Scientist: How does a nanobody grip a largely helical surface where aromatic rings sit among charged side chains? It has to cover the greasy parts without burying a charge that has no partner. The target is an MmcQ/YjbR family DNA-binding protein.

Target sequence: MKNRKEVIDYCMTFKDVYEDYPFHDENWTIMRCKDNKKIFACIFLRGDDIWVNIKASPEWIDFWRNAWSSVIPAYHMNKNHWNSLILNGVIPEQDIKRMIAESYDLVKPKGKQKSKRVTENR

Starting nanobody: QVQLVESGGGLVQPGRSLRLSCAASGYSISTEILAWYRQAPGKQRELVASILSPDITNYADSVKGRFTISRDNGKNTVYLQMNSLKPEDTAVYYCNVVYKNYWGQGTQVTVSS

Structure prediction before any mutation:
Amino acid sequence: MKNRKEVIDYCMTFKDVYEDYPFHDENWTIMRCKDNKKIFACIFLRGDDIWVNIKASPEWIDFWRNAWSSVIPAYHMNKNHWNSLILNGVIPEQDIKRMIAESYDLVKPKGKQKSKRVTENR
Amino acid sequence: QVQLVESGGGLVQPGRSLRLSCAASGYSISTEILAWYRQAPGKQRELVASILSPDITNYADSVKGRFTISRDNGKNTVYLQMNSLKPEDTAVYYCNVVYKNYWGQGTQVTVSS
């Protein structure tokens, strides 16, 4: 996963999400949840690489930074809650997807959770 | 039909060691991130250790240097080696497939004189 389109396509597999372009240029694609309008991914070109800012939990934010050299404290976002992913081939695609999905899960509307342990066991 | 079954807990004296095992069935854990959590009575569940590969692990500060997480993908099993046990390590220990919300029933570890 290396280009903007691939990242957007993966983000669009989540329920009730949309692209937002809050700046006049097209460099910053902001992925939001429809119901609460919260950001779960920021996609932008910096240098020769696509960067993705994602939210990470306090339990996992340093795990990912230690796992991959291309996972660093976020550019232009709160470094205590956000990581930047540099999509230069260092981070395995599976781990890029894991981090994006965690960010979505952290910011999605609170009235419905991904957990199926108790209430929606099918 | 995914099951995670923890074992190896028990009552031990301070300073002793235990090795916890978590065997998975109905699901291959070979590419997953695995974690051990613990929960003491009246406290929130806390992350103890996590593993992606032998070179990519993380530990809570309270257990670093004493506990070691490892995995055997051929046995579909994750382990927690717990050395130099302290009374504050007393808890129910759970294994977890991270991001899949698969949890075992837990195994009790009690460290008491």

Colleague: The starting nanobody has no reliable predicted placement on it. Every structure and outcome here is computed, with nothing measured in a lab. Residues are numbered sequentially along each chain, not by an antibody scheme.

Scientist: What does T31->H do, in the binder's CDR1?

Colleague: The design is expected to bind about as well as the start. Neither version settles on the target, so there are no contacts to compare, and T31 stays.

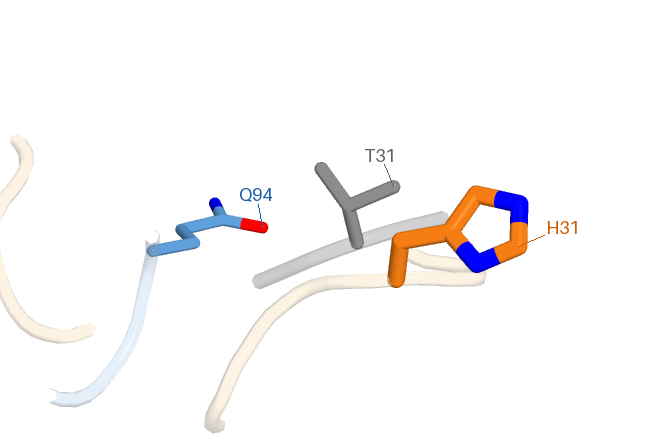
The binder's T31->H near target Q94, with the old side chain gray, the new one orange and target residues blue, as in all the close-ups. Here and below, any dashes link polar atoms that lie close in one sampled model; the discussion ignores those that don't recur across predictions.

Scientist: And V98->F, in CDR3?

Colleague: That is expected to be a stronger binder, and it becomes the best design so far. A defined complex now appears, with the binder's F98 against the target's W60, W64, R98 and E102. The ring probably reaches across the tryptophans and the hydrocarbon stems of the charged residues in a way that short valine cannot.

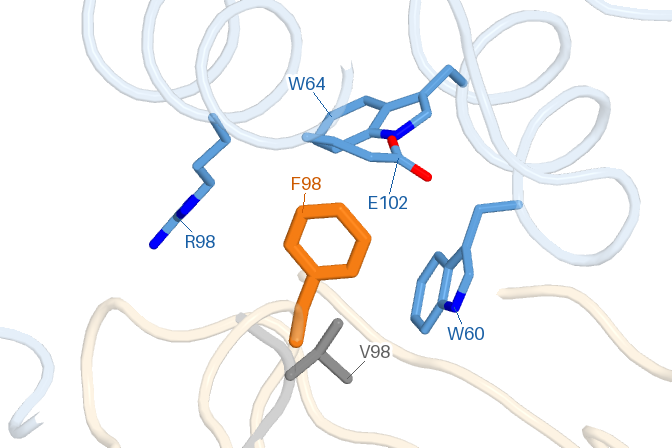
The binder's V98->F with target W60, W64, R98 and E102.

Scientist: What about its CDR3 neighbor, V97->T?

Colleague: A much weaker binder is expected, so V97 stays. The valine makes no lasting contact with the target, yet with threonine the placement becomes uncertain. Contacts don't explain this, though swapping a methyl for a hydroxyl might disturb the nanobody's own packing.

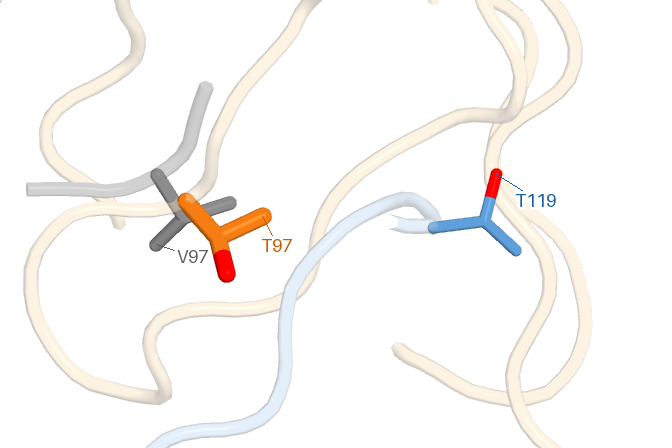
The binder's V97->T with target T119.

Scientist: How does I33->L/N58->R fare, in CDR1 and CDR2?

Colleague: The pair is expected to give a stronger binder, and both changes are carried forward. Like isoleucine, L33 lies against the target's W60, F63 and W64, though it no longer touches target R98. The binder's N58 touches target F63, and arginine keeps that contact while adding a salt bridge to target D62. Meanwhile the binder's Y99 loses a hydrogen bond to the backbone of target A101. The new charge pair may help, but neither change can be credited alone.

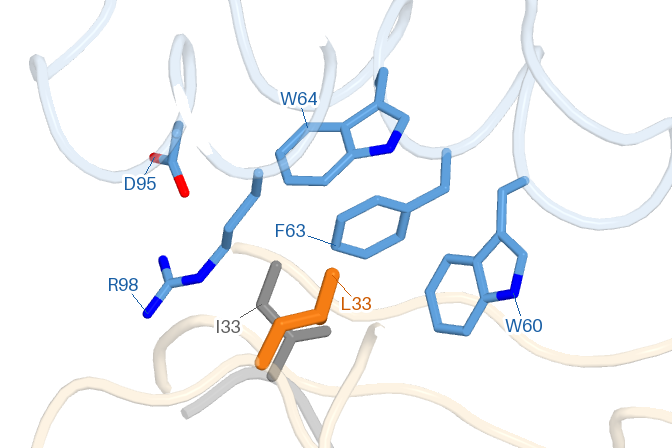
The binder's I33->L with target W60, F63, W64, D95 and R98.

Scientist: What happens with S28->T, in CDR1?

Colleague: Expected binding is essentially unchanged, and S28 stays. Neither residue makes steady contact with the target, so the extra methyl seems to have nothing to act on.

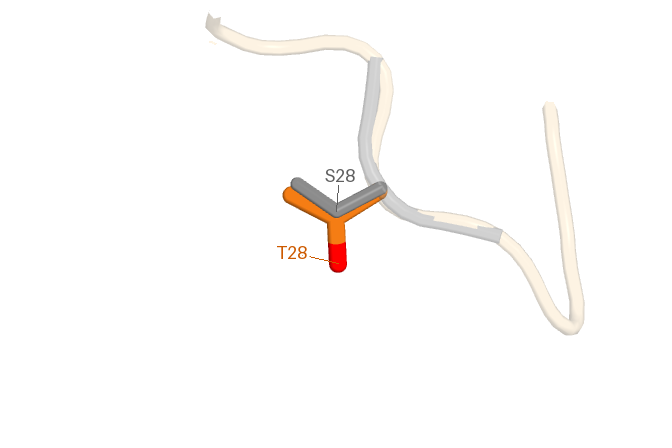
The binder's S28->T, with the old binder laid onto the new pose and no target residue close enough to draw.

Scientist: And L33->F/F98->Y, in CDR1 and CDR3?

Colleague: This design is expected to be a far weaker binder and is dropped. The binder's L33 and F98 share the target's W60 and W64, and with both enlarged there is no dependable complex. A ring at 33 could crowd that patch, or the tyrosine hydroxyl could be buried without a partner. The pairing leaves the cause open.

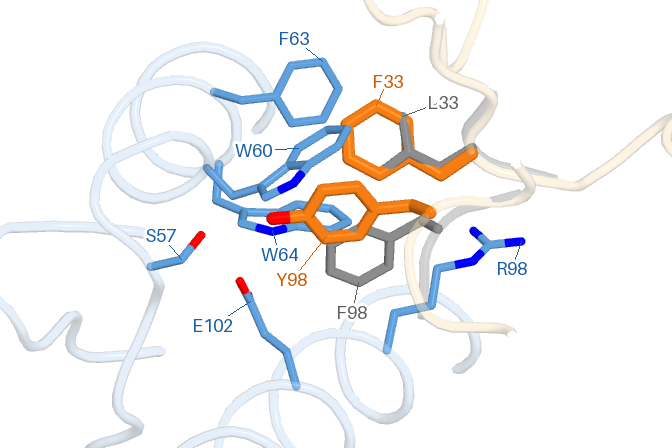
The binder's L33->F/F98->Y laid onto the earlier design's pose, with target S57, W60, F63, W64, R98 and E102.

Scientist: What does S50->F do, in CDR2?

Colleague: It is expected to make a much weaker binder, so serine remains. S50 sits against the target's W60 and F63, and the phenylalanine version finds no convincing placement. Aromatic neighbors might seem to invite another ring, but where serine already touches them there is probably no room.

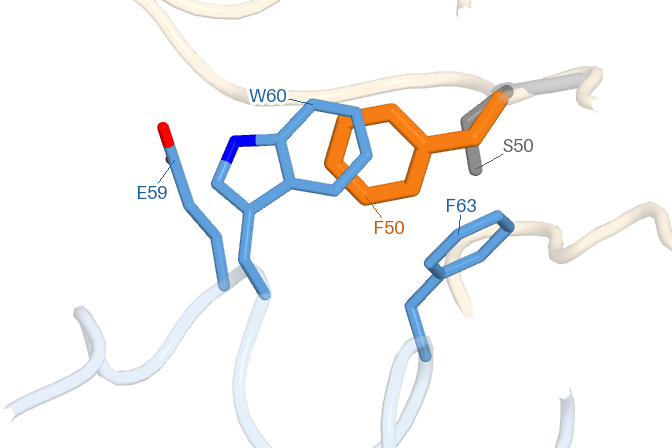
The binder's S50->F laid onto the earlier design's pose, with target E59, W60 and F63.

Scientist: How about R58->Y/F98->D, in CDR2 and CDR3?

Colleague: The expectation is a far weaker binder, and neither change is kept. The predicted complex loses its definition. Tyrosine cannot form the salt bridge that the binder's R58 makes with target D62. Aspartate replaces the ring lying on target W60 and W64 with a negative charge, close to target E102. Either could be costly.

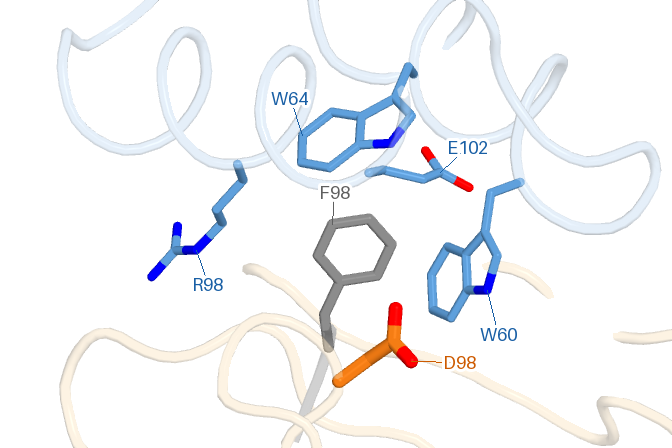
The binder's F98->D laid onto the earlier design's pose, with target W60, W64, R98 and E102.

Scientist: And L33->V/I56->L, in CDR1 and CDR2?

Colleague: These are expected to yield a much weaker binder, so both are discarded. The binder's L33 covers target W60, F63 and W64, and its I56 covers target F63, A67 and W68. The variant has no trustworthy placement. Valine shortens one side chain and leucine moves the branch in the other, which suggests that shape matters as well as greasiness at one or both positions.

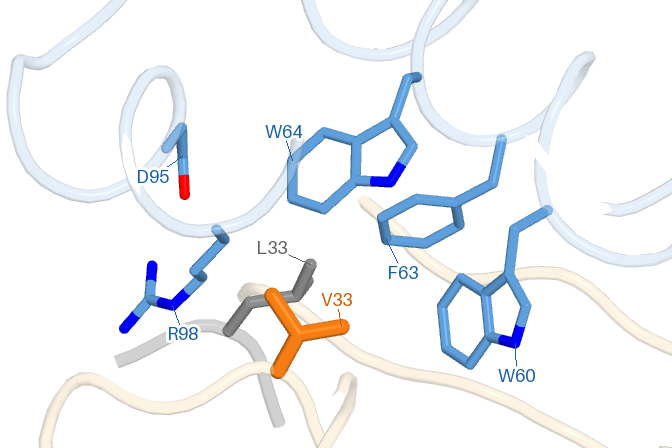
The binder's L33->V with target W60, F63, W64, D95 and R98.

Scientist: What comes of S50->W/R58->K, both in CDR2?

Colleague: A far weaker binder is expected, and the best design so far stands. No clear complex emerges. Lysine keeps the charge that pairs with target D62, but lacks arginine's flat end to lay against target F63. Tryptophan puts great bulk beside target W60 and F63. Since phenylalanine at 50 is damaging alone, crowding could be enough, and lysine can't be judged separately.

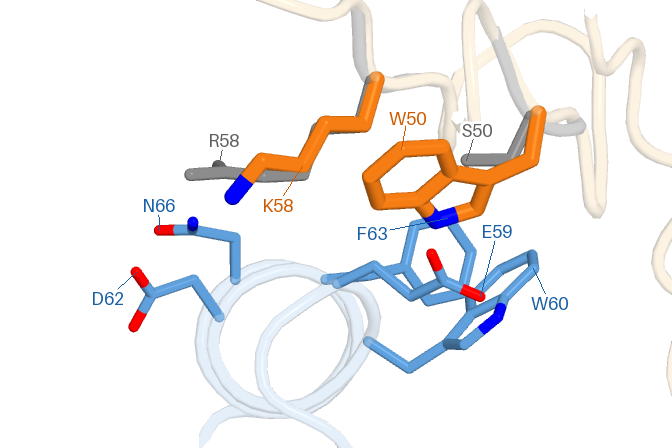
The binder's S50->W/R58->K laid onto the earlier design's pose, with target E59, W60, D62, F63 and N66.

Scientist: What about L52->F, in CDR2?

Colleague: It is expected to be a much weaker binder, and L52 stays. Leucine rests on the target's W68, whereas phenylalanine leaves the placement unresolved. The longer, rigid ring may not fit the same space.

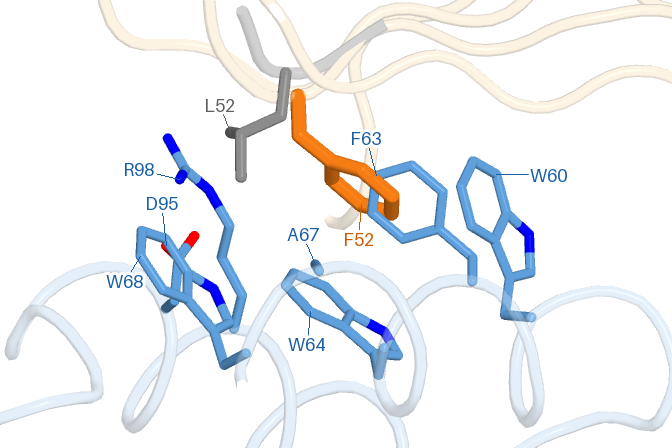
The binder's L52->F laid onto the earlier design's pose, with target W60, F63, W64, A67, W68, D95 and R98.

Scientist: And S50->M, in CDR2?

Colleague: Here the expected result is a far weaker binder, so S50 is kept. Its contacts with target W60 and F63 give way to an uncertain complex. Methionine is flexible, yet it fares like the rings, which points to limited space, although losing the serine hydroxyl could also matter.

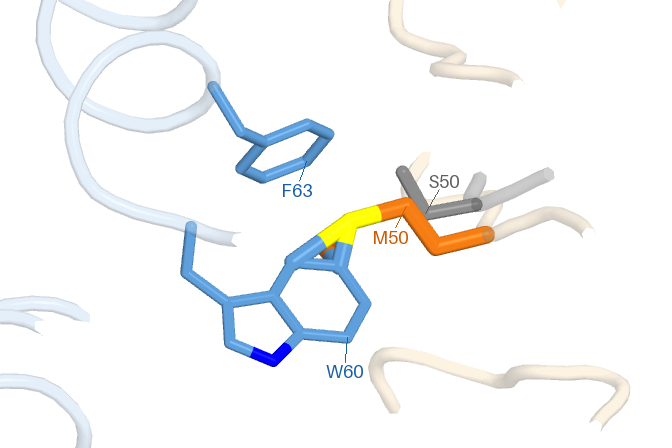
The binder's S50->M with target W60 and F63.

Scientist: What does Y99->L do, in CDR3?

Colleague: This one is expected to be a much stronger binder, and it is now the best design so far. Tyrosine touches the target's A101, E102 and D105, while leucine keeps only A101 and E102. A compact nonpolar side chain may sit more snugly on the alanine and the glutamate's stem, but the contacts alone don't explain so large a gain.

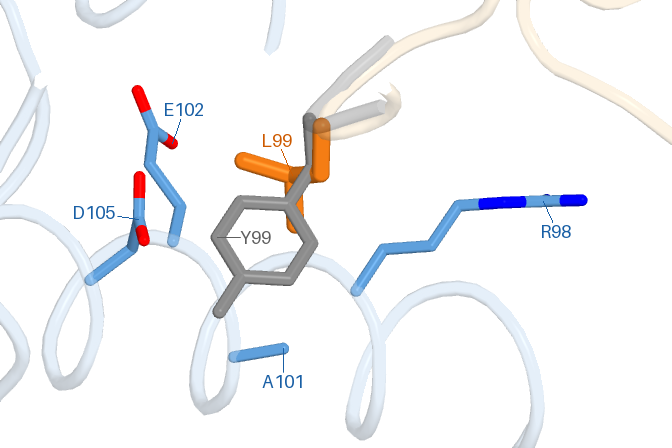
The binder's Y99->L, with the old binder laid onto the new pose, beside target R98, A101, E102 and D105.

Scientist: With L99 in place, how does L52->F fare?

Colleague: It is again expected to be a far weaker binder and is left out. Replacing the leucine that lies on target W68 still leaves no reliable complex. The same result in both backgrounds supports a poor local fit for the ring.

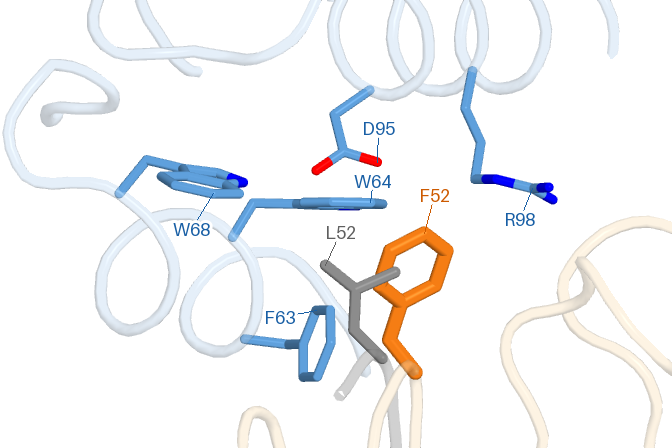
The binder's L52->F with target F63, W64, W68, D95 and R98.

Scientist: And A35->S, in CDR1?

Colleague: A stronger binder is expected, making this the best design so far. Alanine lies against the target's W60, while serine only grazes it, and contacts shift elsewhere. The binder's framework Y37 now touches and hydrogen-bonds to target E59, and its L52 reaches target D95. In exchange, binder L47 loses its packing against target W60, binder S50 against target F63, and binder R58 against target D62. The gain plausibly comes from this resettling of the interface.

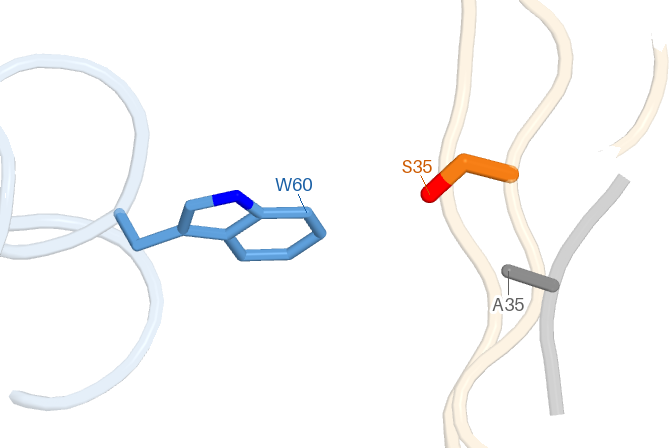
The binder's A35->S with target W60.

Scientist: What happens with E32->K, in CDR1?

Colleague: The design is expected to be a much weaker binder, so E32 stays. That glutamate forms a salt bridge with the target's R98, and with lysine the complex is no longer well defined. Reversing the charge probably turns attraction into repulsion.

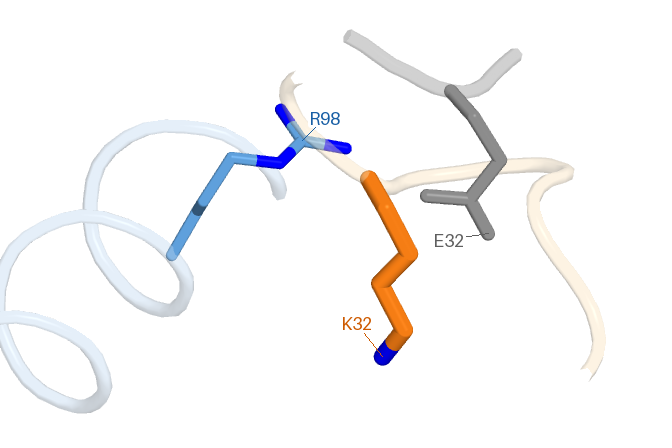
The binder's E32->K with target R98.

Scientist: Which design comes out best overall?

Colleague: The one carrying I33->L/A35->S/N58->R/V98->F/Y99->L. It is expected to be a far stronger binder than the start, and its interface is predicted with confidence.

Final sequence: QVQLVESGGGLVQPGRSLRLSCAASGYSISTELLSWYRQAPGKQRELVASILSPDITRYADSVKGRFTISRDNGKNTVYLQMNSLKPEDTAVYYCNVFLKNYWGQGTQVTVSS

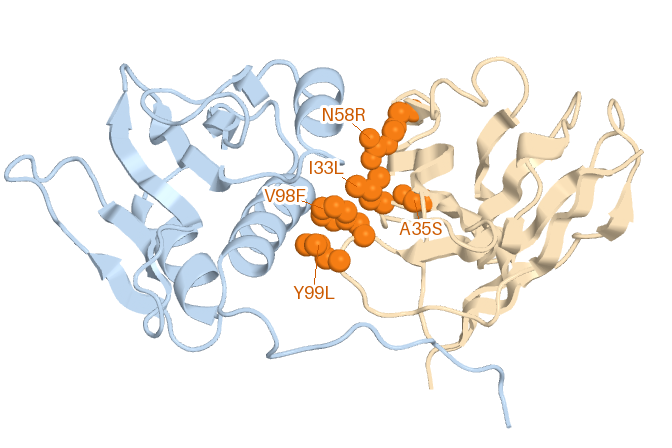
The whole final complex, with the target pale blue, the binder pale orange and the side chains that differ from the start as orange spheres.

Scientist: So what does this target want from a binder?

Colleague: The predictions favor closely fitted nonpolar side chains over the target's W60, F63, W64 and W68. On the binder, that means phenylalanine at 98, leucine at 33 and 52, and isoleucine at 56, although 33 and 56 are only changed in pairs. Leucine at 99 suits the neighboring target A101 and E102. Binder positions 35 and 50 are best kept small, with serine favored at both.

Polar partners surround that core. The binder's E32 pairs with target R98, and its T31 hydrogen-bonds to target Q94 and, through its own backbone, to target R98. Target E59 touches the binder's L47 and Y37 and hydrogen-bonds to the tyrosine. In the final complex, the binder's R58 lies against target W60 and F63 and hydrogen-bonds to the backbone of target E59, so its earlier salt bridge appears dispensable.

The predictions argue against bulk at binder position 50, phenylalanine at 52, a positive charge at 32 and threonine in place of V97. Although this site is rich in aromatic residues, they favor a ring on the binder only where there seems to be room for it.